The target was an Asp23/Gls24 family envelope stress response protein from Agrococcus.

Target sequence: MTIPGRVSIEPRAIRSIVEAATAETFRTPAKGVRAKVHDDHGRLELEIATPYGGAEPLLGAAARGRDAVSARASELTGARFDRVRLRITSLTDIDDRRRVE

Starting antibody Fv, numbered sequentially along each chain: VH: QVQLVQSGAEVKKPGSSVKVSCKASGYNISIRRHSWVRQAPGQGLEYLGYILAILDRLNYNEKFKGRVTITADKSTSTAYMELSSLRSEDTAVYYCARMTLSSALAHEKDVWGQGTMVTVSS VL: DVVMTQSPLSLPVTLGQPASISCRSSQSLLDSDGNNALNWFQQRPGQSPRRLIYKASNRDSGVPDRFSGSGSGTDFTLKISRVEAEDVGVYYCMQALQLPLTFGQGTKLEIK

Here is the predicted structure of the unmutated complex.
């Protein structure tokens, strides 16, 4: 099924969707994720800052994750993002999750 | 592990209601569509509706308009389908399914619950 | 509503032989991106449905390559190049172009 038309949706809702999708994809609490939506002359731009809590090597995971988040946000909102920038703000210590305490 | 686990079988009288639960694990329920599909004994598959919880977006098959209510609880990762004013022809196995309906994410695998038998008899 | 018509409705097949199932829609399933919004599902006895094919011809991961889908617009085919005992069940096409989602009547595949 093609989802009917583009849905006009507030930037606040787009940010919420992106933050939830990013938190899942990058295995980090949603609280640490920040998304900004910019409308540059009708072109939507998405900026994402997130910790990374996954075990896979960062560079590849970040690129795949950015694309996955963008695809989900587009599918859910009908919006098309001309540019998606991703910044990794910190790495969750994987050893902390495996450490015997 | 990604899975959907549904509530157990129910026997109901005509005129009553049934509410089937569908608990998701291994993914965020709110950012994916969850559909409900039923199958009467010996019959094919019939779409009831879907929910996309993050947008509070709902769709109901017009055939069931007014009798089907679909909801989701993000805190328990559970979707629900309630069918009211039950009739004998509502006897069926009810499935919840995570289905990607757009072309862009079609490659994402669907996930189906095990089904819930609802028997409506007097 | 888009009407989906499958044929045959009953398909007895000898083990190791090919099987072919037809699905026709009452209107074109081509979406605005040029993709066919047609999925194929398998339902083994006593089990939930499982998607095999999406966008008419794409196999889901884990689906054996003896399954293939083809067709465009209104006419679609699911083929099994060599039927195995585990392939017994009912096969459904489903259109995902518009709501409500609609399924074909099902094709029951049995081993002779």
């Amino acid at each position: 099924m093609t989802i009917p038309g583009r849905v006009s949706i507030e930037p606040r809702a787009i940010r919420s969707i992106v933050e939830a999708a990013t938190a899942e994809t990058f295995r980090t609490p949603a609280k640490g994720v920040r998304a900004k939506v910019h409308d540059d002359h009708g072109r939507l731009e998405l900026e994402i800052a997130t910790p990374y809590g996954g075990a896979e090597p960062l560079l590849g995971a970040a690129a795949r994750g950015r694309d996955a988040v963008s695809a989900r946000a587009s599918e859910l909102t009908g919006a098309r993002f001309d540019r998606v920038r991703l910044r990794i703000t910190s790495l969750t210590d994987i050893d902390d999750r495996r450490r015997v305490e | 592990q990604v899975q959907l686990v549904q509530s157990g079988a129910e026997v109901k009288k005509p005129g009553s209601s049934v509410k089937v639960s569908c608990k998701a694990s291994g993914y965020n329920i709110s950012i994916r569509r969850h559909s409900w599909v039923r199958q009467a004994p010996g019959q094919g598959l019939e779409y009831l509706g879907y929910i996309l919880a993050i947008l509070d977006r709902l769709n109901y098959n017009e055939k069931f308009k007014g009798r089907v209510t679909i909801t989701a609880d993000k805190s328990t990762s559970t979707a629900y389908m309630e069918l009211s004013s039950l009739r004998s022809e509502d006897t069926a196995v009810y499935y919840c399914a995570r289905m990607t309906l757009s072309s862009a994410l079609a490659h994402e695998k669907d996930v189906w619950g095990q089904g819930t038998m609802v028997t409506v008899s007097s | 509503d888009v009407v989906m018509t499958q044929s045959p409705l009953s398909l007895p097949v000898t083990l190791g032989q090919p099987a072919s199932i037809s699905c026709r829609s009452s209107q074109s399933l081509l979406d605005s991106d040029g993709n066919n919004a047609l999925n194929w599902f398998q339902q083994r006895p006593g089990q939930s449905p499982r998607r095999l094919i999406y966008k008419a011809s794409n196999r889901d991961s884990g689906v054996p390559d003896r399954f293939s889908g083809s067709g465009s617009g209104t006419d679609f085919t699911l083929k099994i190049s060599r039927v195995e005992a585990e392939d017994v069940g009912v096969y459904y096409c489903m259109q995902a172009l518009q709501l409500p989602l609609t399924f074909g009547q099902g094709t029951k595949l049995e081993i002779k």

All structures and binding outcomes below were computed predictions, not measurements.

## Step 1: heavy-chain R57Q

Heavy-chain R57Q, in CDR-H2, was a predicted upgrade to binding over the starting design. R57 had only grazed target V7, and Q57 made no persistent contact. The binder shifted on the target, and heavy-chain I31 lost its packing against target R72. Removing a charge that had no partner may have helped, but the contacts did not explain the gain. This variant became the parent, the best design so far and the base for further mutation.

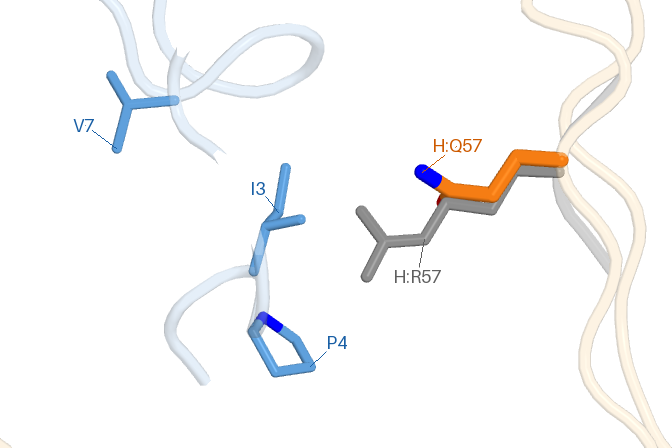
Heavy-chain R57Q near target I3, P4 and V7, with the old side chain in gray, the new one in orange and target residues in blue. Each close-up shows one of several predicted models, with close polar atoms joined by dashes; the description keeps to bonds found in a majority of the models.

## Step 2: heavy-chain I31Q

With heavy-chain I31Q, in CDR-H1, predicted binding deteriorated sharply versus the parent. I31 had rested against target A20 and A21, whereas the variant could not be placed reliably on the target. These helical alanines offer a small nonpolar surface, which probably suited isoleucine better than an amide in need of hydrogen-bond partners. The parent was retained.

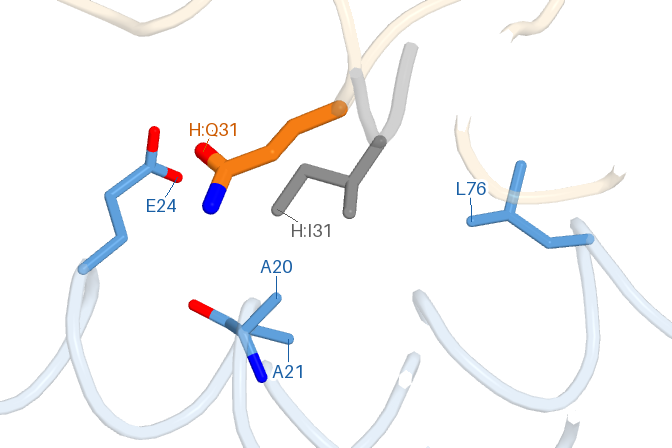
Heavy-chain I31Q, overlaid on the parent's pose, with target A20, A21, E24 and L76.

## Step 3: heavy-chain I54Y

When heavy-chain I54Y was made in CDR-H2, the Fv was predicted to bind far worse. I54 had packed against target S16 and I17, and no dependable pose emerged with tyrosine. The larger, rigid ring may not have fitted so close to the helix. The mutation was discarded.

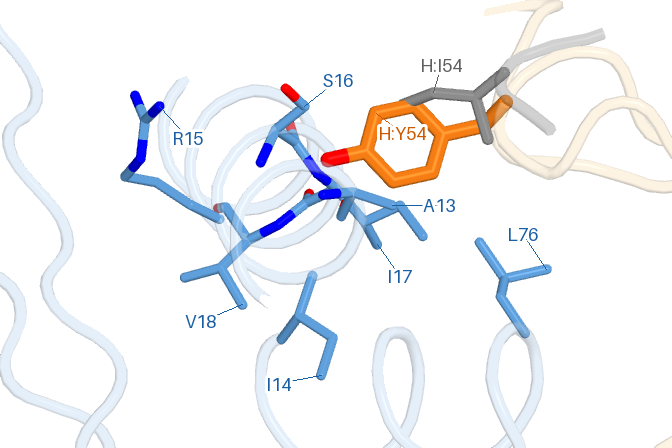
Heavy-chain I54Y, overlaid on the parent's pose, with target A13 through V18 and L76.

## Step 4: heavy-chain N28R/R33V

Modeling suggested that heavy-chain N28R/R33V, both in CDR-H1, greatly loosened binding. In the parent, N28 made a backbone hydrogen bond to target E24, and R33 formed a salt bridge with target E75. The variant had no well-defined binding mode. Valine could not preserve that salt bridge, and arginine added bulk and charge at position 28, but the two effects could not be separated. Neither mutation was kept.

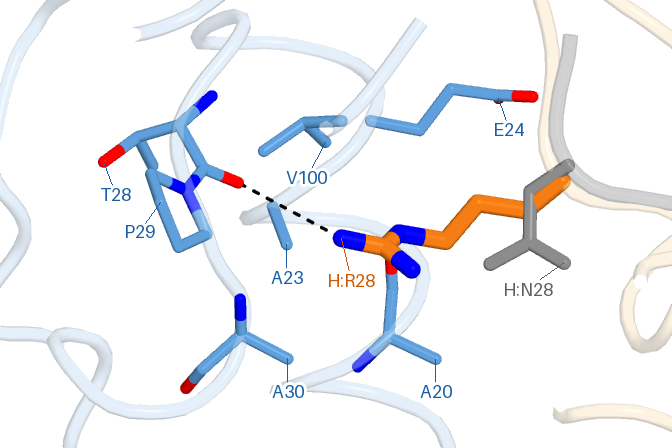
Heavy-chain N28R with nearby target residues, including A20, A23 and E24.

## Step 5: heavy-chain L55D

Heavy-chain L55D, in CDR-H2, amounted to a large downgrade in predicted binding. L55 had joined heavy-chain I54 in covering target I17, and the aspartate variant yielded no trustworthy pose. A carboxylate is costly to strip of water beside a hydrocarbon side chain, which probably compounded the loss of leucine's packing. L55 was retained.

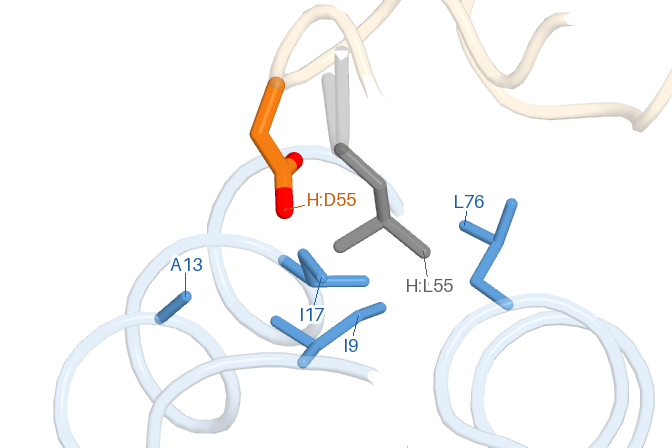
Heavy-chain L55D with target I9, A13, I17 and L76.

## Step 6: heavy-chain A104I

With heavy-chain A104I, in CDR-H3, predicted binding improved over the parent. A104 had made no lasting contact, whereas I104 packed against target A71, S74 and E75. Heavy-chain T100 also came to rest on target E75. The larger branched side chain apparently reached helical surface that alanine left uncovered; even serine and glutamate offer carbon atoms for such packing. The mutation was carried forward.

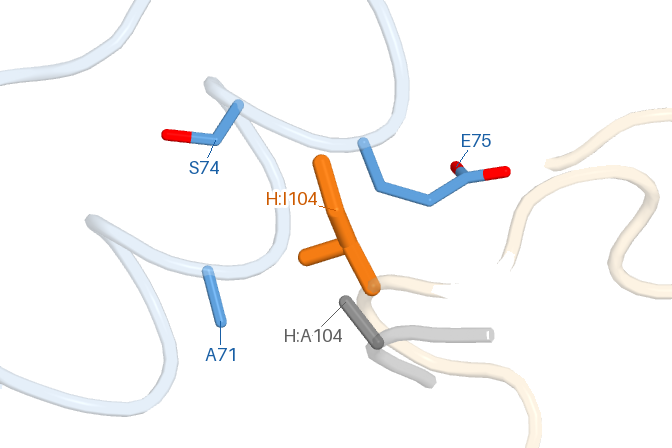
Heavy-chain A104I with target A71, S74 and E75.

## Step 7: heavy-chain L52Y/S102T

When heavy-chain L52Y/S102T was introduced, in CDR-H2 and CDR-H3, the Fv was expected to bind worse. L52 had packed against target L76, and S102 had hydrogen-bonded to target E75. The variant adopted a different pose, in which Y52 packed against and hydrogen-bonded to target T25, while T102 lay against target E24 and E101. These contacts seemed a poor exchange for the original arrangement, although neither mutation could be blamed alone. The parent was unchanged.

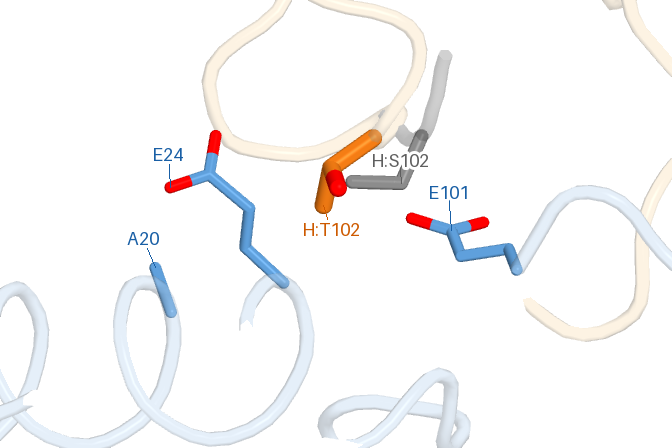
Heavy-chain S102T, with the parent overlaid on the new pose, near target A20, E24 and E101.

## Step 8: heavy-chain R32Q

The modeled complex suggested that heavy-chain R32Q, in CDR-H1, loosened binding severely. R32 had formed a salt bridge with target E24 and packed against target R72 despite their like charges. Q32 made only a hydrogen bond to R72. New backbone-mediated hydrogen bonds, from heavy-chain R33 to target L76 and from heavy-chain L101 to target E75, did not compensate. Arginine's salt bridge and packing together probably outweighed any repulsion, and R32 was kept.

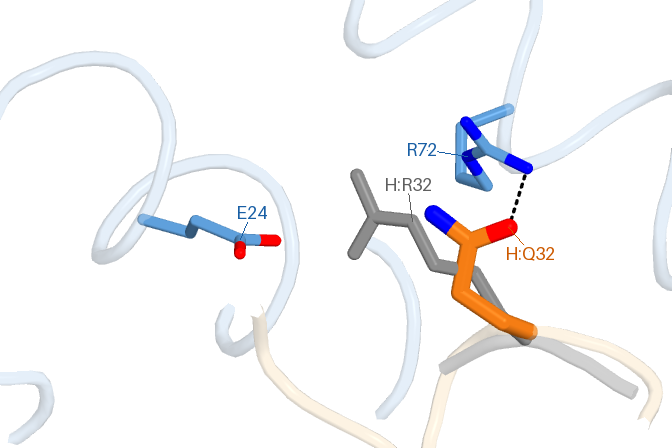
Heavy-chain R32Q with target E24 and R72.

## Step 9: heavy-chain S102Y

Heavy-chain S102Y, in CDR-H3, was a major predicted downgrade. The serine's hydrogen bond to target E75 gave way to tyrosine packing against target M1. Heavy-chain T100 also lost its packing with E75, while heavy-chain I31 gained contact with target L76. A small hydroxyl beside the glutamate was apparently worth more than a ring against the target's N-terminal loop. The mutation was dropped.

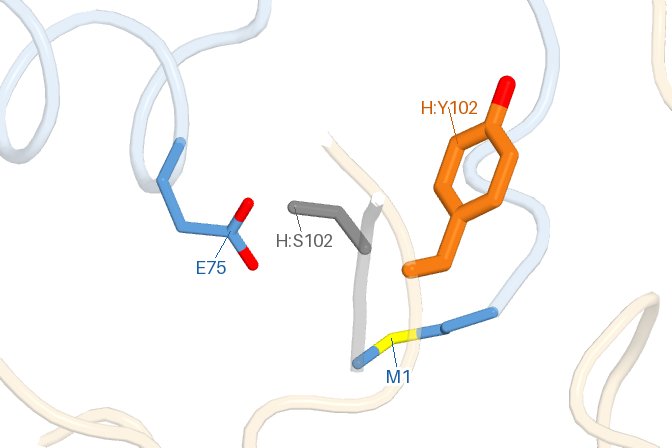
Heavy-chain S102Y with target M1 and E75.

## Step 10: heavy-chain L105A

With heavy-chain L105A, in CDR-H3, computed binding deteriorated versus the parent. L105 had spanned target A71, R72 and E75, but alanine reached only E75. Heavy-chain R33 gained hydrogen bonds to the backbone of target E75 and L76, and heavy-chain L101 gained a backbone hydrogen bond to E75. These seemingly did not replace leucine's coverage of the helix. L105 stayed in the parent.

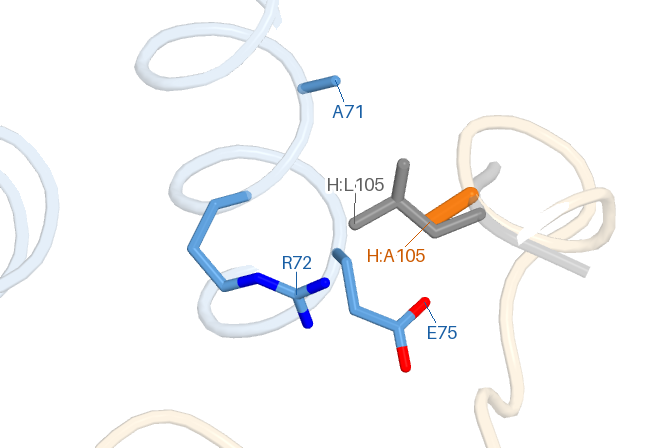
Heavy-chain L105A with target A71, R72 and E75.

## Step 11: heavy-chain N28Q

When heavy-chain N28Q was made in CDR-H1, the Fv was predicted to bind much worse. The backbone hydrogen bond to target E24 disappeared, Q28 found no stable partner, and the pose shifted. Glutamine keeps asparagine's amide and adds just one methylene, so side-chain length or local loop geometry probably mattered more than polarity alone. N28 was retained.

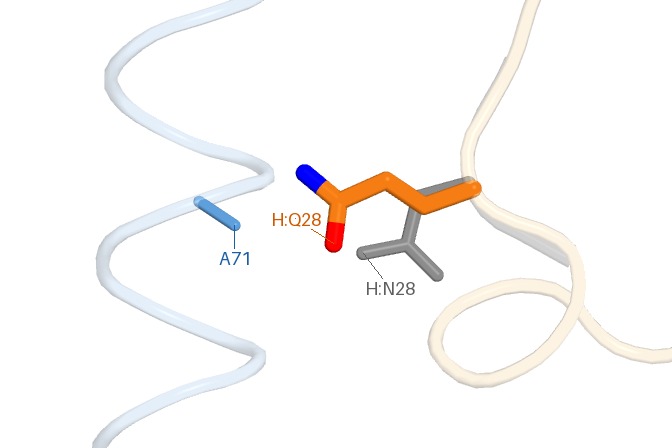
Heavy-chain N28Q, with the parent overlaid on the new pose, near target A71.

## Step 12: heavy-chain R33Y/light-chain A96L

The modeled complex suggested that heavy-chain R33Y/light-chain A96L tightened binding. In CDR-H1, position 33 traded its salt bridge with target E75 for tyrosine packing against target L76. In CDR-L3, A96 had made no persistent contact, and L96 only brushed target I3. Heavy-chain T100 lost its packing against E75. Covering a hydrophobic leucine may have been worth more than the ion pair, though this step alone could not apportion the gain. Both mutations were carried forward.

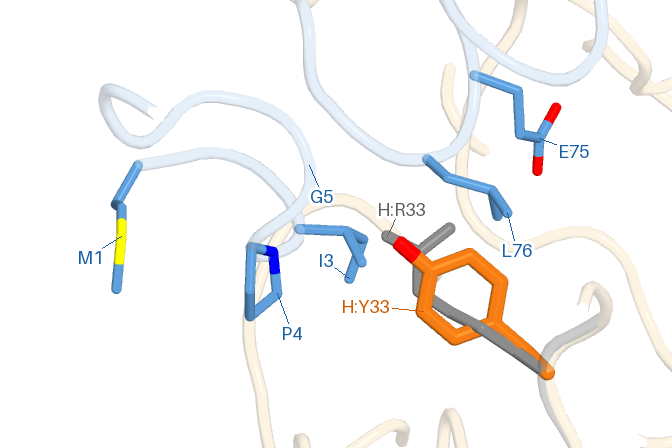
Heavy-chain R33Y with target M1, I3, P4, G5, E75 and L76.

## Step 13: heavy-chain S30L/light-chain L96N

Heavy-chain S30L/light-chain L96N was roughly neutral for predicted binding. Position 30, in CDR-H1, did not engage the target steadily as either residue. Light-chain N96 replaced the marginal contact with target I3 by a hydrogen bond between its backbone and that of target M1, and heavy-chain I31 gained packing against target L76. These additions brought no evident net benefit, and the parent was kept.

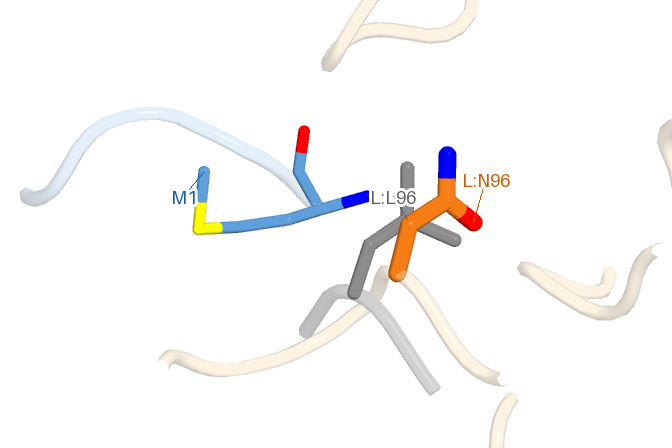
Light-chain L96N with target M1.

## Step 14: heavy-chain L52S/T100H

With heavy-chain L52S/T100H, in CDR-H2 and CDR-H3, predicted binding fell steeply. L52 had packed against target L76, while T100 lay at the edge of contact with target E75. The variant could not be positioned with confidence. Serine may have left L76 uncovered, or histidine may have crowded the interface, but neither mutation was tested alone. Both were discarded.

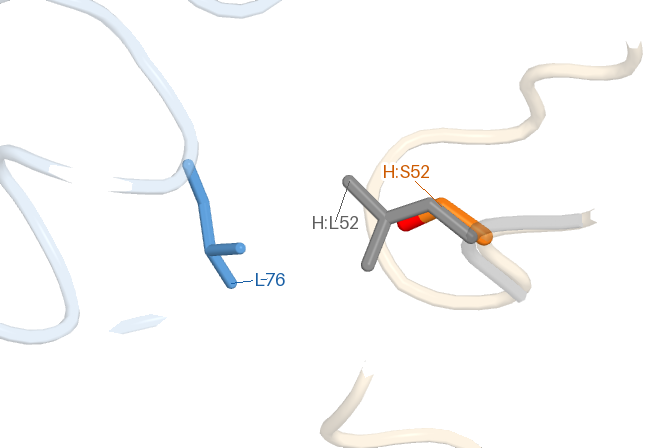
Heavy-chain L52S, overlaid on the parent's pose, with target L76.

## Step 15: light-chain L96A

When the light-chain reversion L96A was made, the Fv was expected to bind about equally well. The glancing contact of L96 with target I3 vanished, as did the packing of light-chain L99 against I3. Because this variant kept heavy-chain Y33, it pointed to R33Y as the main source of the gain in step 12. The parent, with L96, was retained.

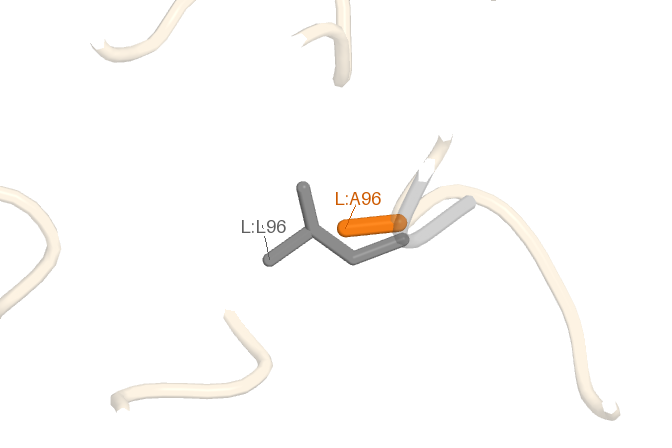
Light-chain L96A, with no target residue near enough to be drawn.

## Step 16: heavy-chain Y33R/Q57T

The modeled complex suggested that heavy-chain Y33R/Q57T loosened binding. R33 recovered the salt bridge with target E75 at the expense of packing against target L76. Q57, which in this parent lay against target P4, gave way to a threonine without lasting contact. The pose shifted, and both heavy-chain L101 and light-chain L99 lost their packing against target I3. The result fitted a preference for tyrosine at position 33, although Q57T may have contributed. Neither mutation was kept.

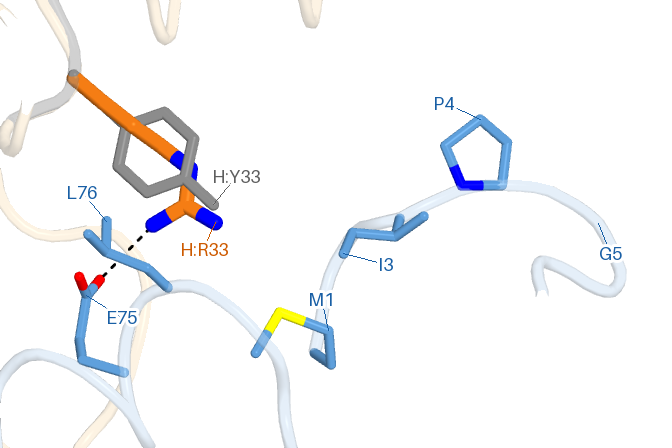
Heavy-chain Y33R with target M1, I3, P4, G5, E75 and L76.

## Step 17: heavy-chain I29L

Heavy-chain I29L, in CDR-H1, was an essentially neutral mutation for predicted binding. Neither isomer made sustained contact with the target, and their similar size and hydrophobicity presumably left the loop undisturbed. The parent remained as it was.

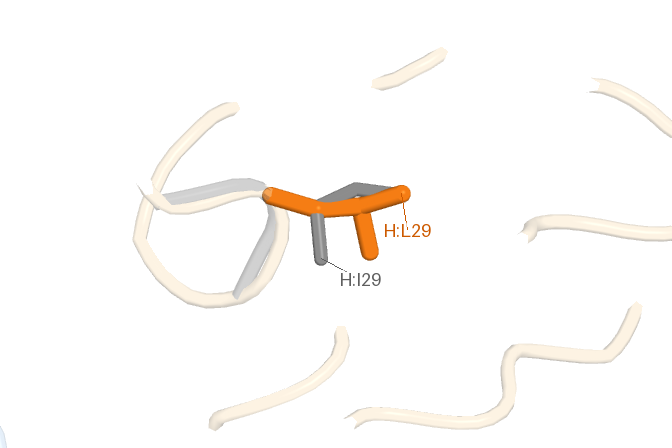
Heavy-chain I29L, with no target residue close enough to appear.

## Step 18: heavy-chain R32K/light-chain L99F

With heavy-chain R32K/light-chain L99F, predicted binding deteriorated greatly versus the parent. K32 preserved the salt bridge with target E24 and the packing against the like-charged target R72. In CDR-L3, L99 had packed against target I3, whereas F99 lay against target P4. Heavy-chain Y33 gained contact with I3, and heavy-chain S102 lost its hydrogen bond to target E75. That loss may have mattered, but the contacts did not fully explain so large a drop or show which mutation caused it. Both were rejected.

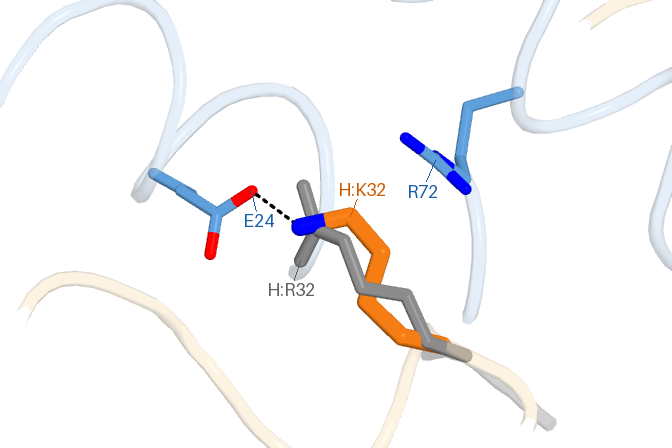
Heavy-chain R32K with target E24 and R72.

## Final design and target preferences

The best design was the variant from step 12, which carried heavy-chain R33Y/R57Q/A104I and light-chain A96L. It was predicted to bind far better than the starting design, and its interface was modeled with confidence.

Final sequence: VH: QVQLVQSGAEVKKPGSSVKVSCKASGYNISIRYHSWVRQAPGQGLEYLGYILAILDQLNYNEKFKGRVTITADKSTSTAYMELSSLRSEDTAVYYCARMTLSSILAHEKDVWGQGTMVTVSS VL: DVVMTQSPLSLPVTLGQPASISCRSSQSLLDSDGNNALNWFQQRPGQSPRRLIYKASNRDSGVPDRFSGSGSGTDFTLKISRVEAEDVGVYYCMQLLQLPLTFGQGTKLEIK

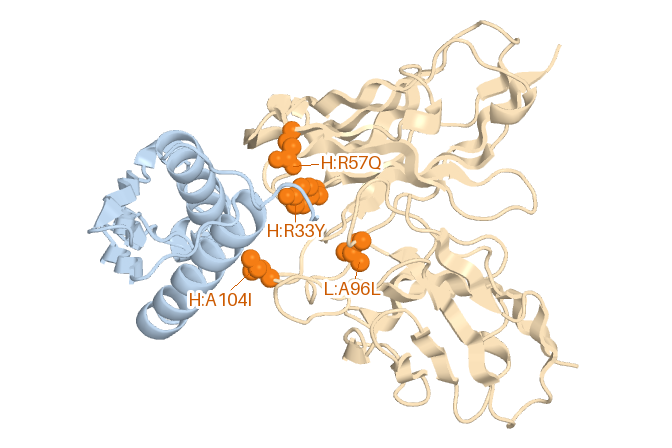
The whole final complex, with the target in pale blue, the binder in pale orange and the side chains that differ from the start as orange spheres.

The predictions favored a mainly heavy-chain interface that laid hydrophobic side chains across the target's helices. Branched aliphatic residues suited heavy-chain position 31 against target A20 and A21, heavy-chain positions 54 and 55 around target I17, and heavy-chain positions 104 and 105 along target A71 to E75. Target L76 was best served by heavy-chain Y33 together with L52, although L52 was only ever changed alongside another residue. The favored polar anchors were heavy-chain N28 and R32 at target E24, and the small heavy-chain S102 at target E75. Heavy-chain E108 paired with target R72 but was never varied.

At the target's N-terminal loop, heavy-chain Y50 and Q57 covered P4, and heavy-chain L101 and light-chain L99 covered I3, though the worth of each contact was not established. Heavy-chain positions 29 and 30 and light-chain position 96 tolerated the substitutions tried. Within the heavy chain, the predictions argued against polar or charged residues at 31 and 55, tyrosine at 54 and 102, a longer side chain at 28, loss of arginine at 32, and truncation at 105.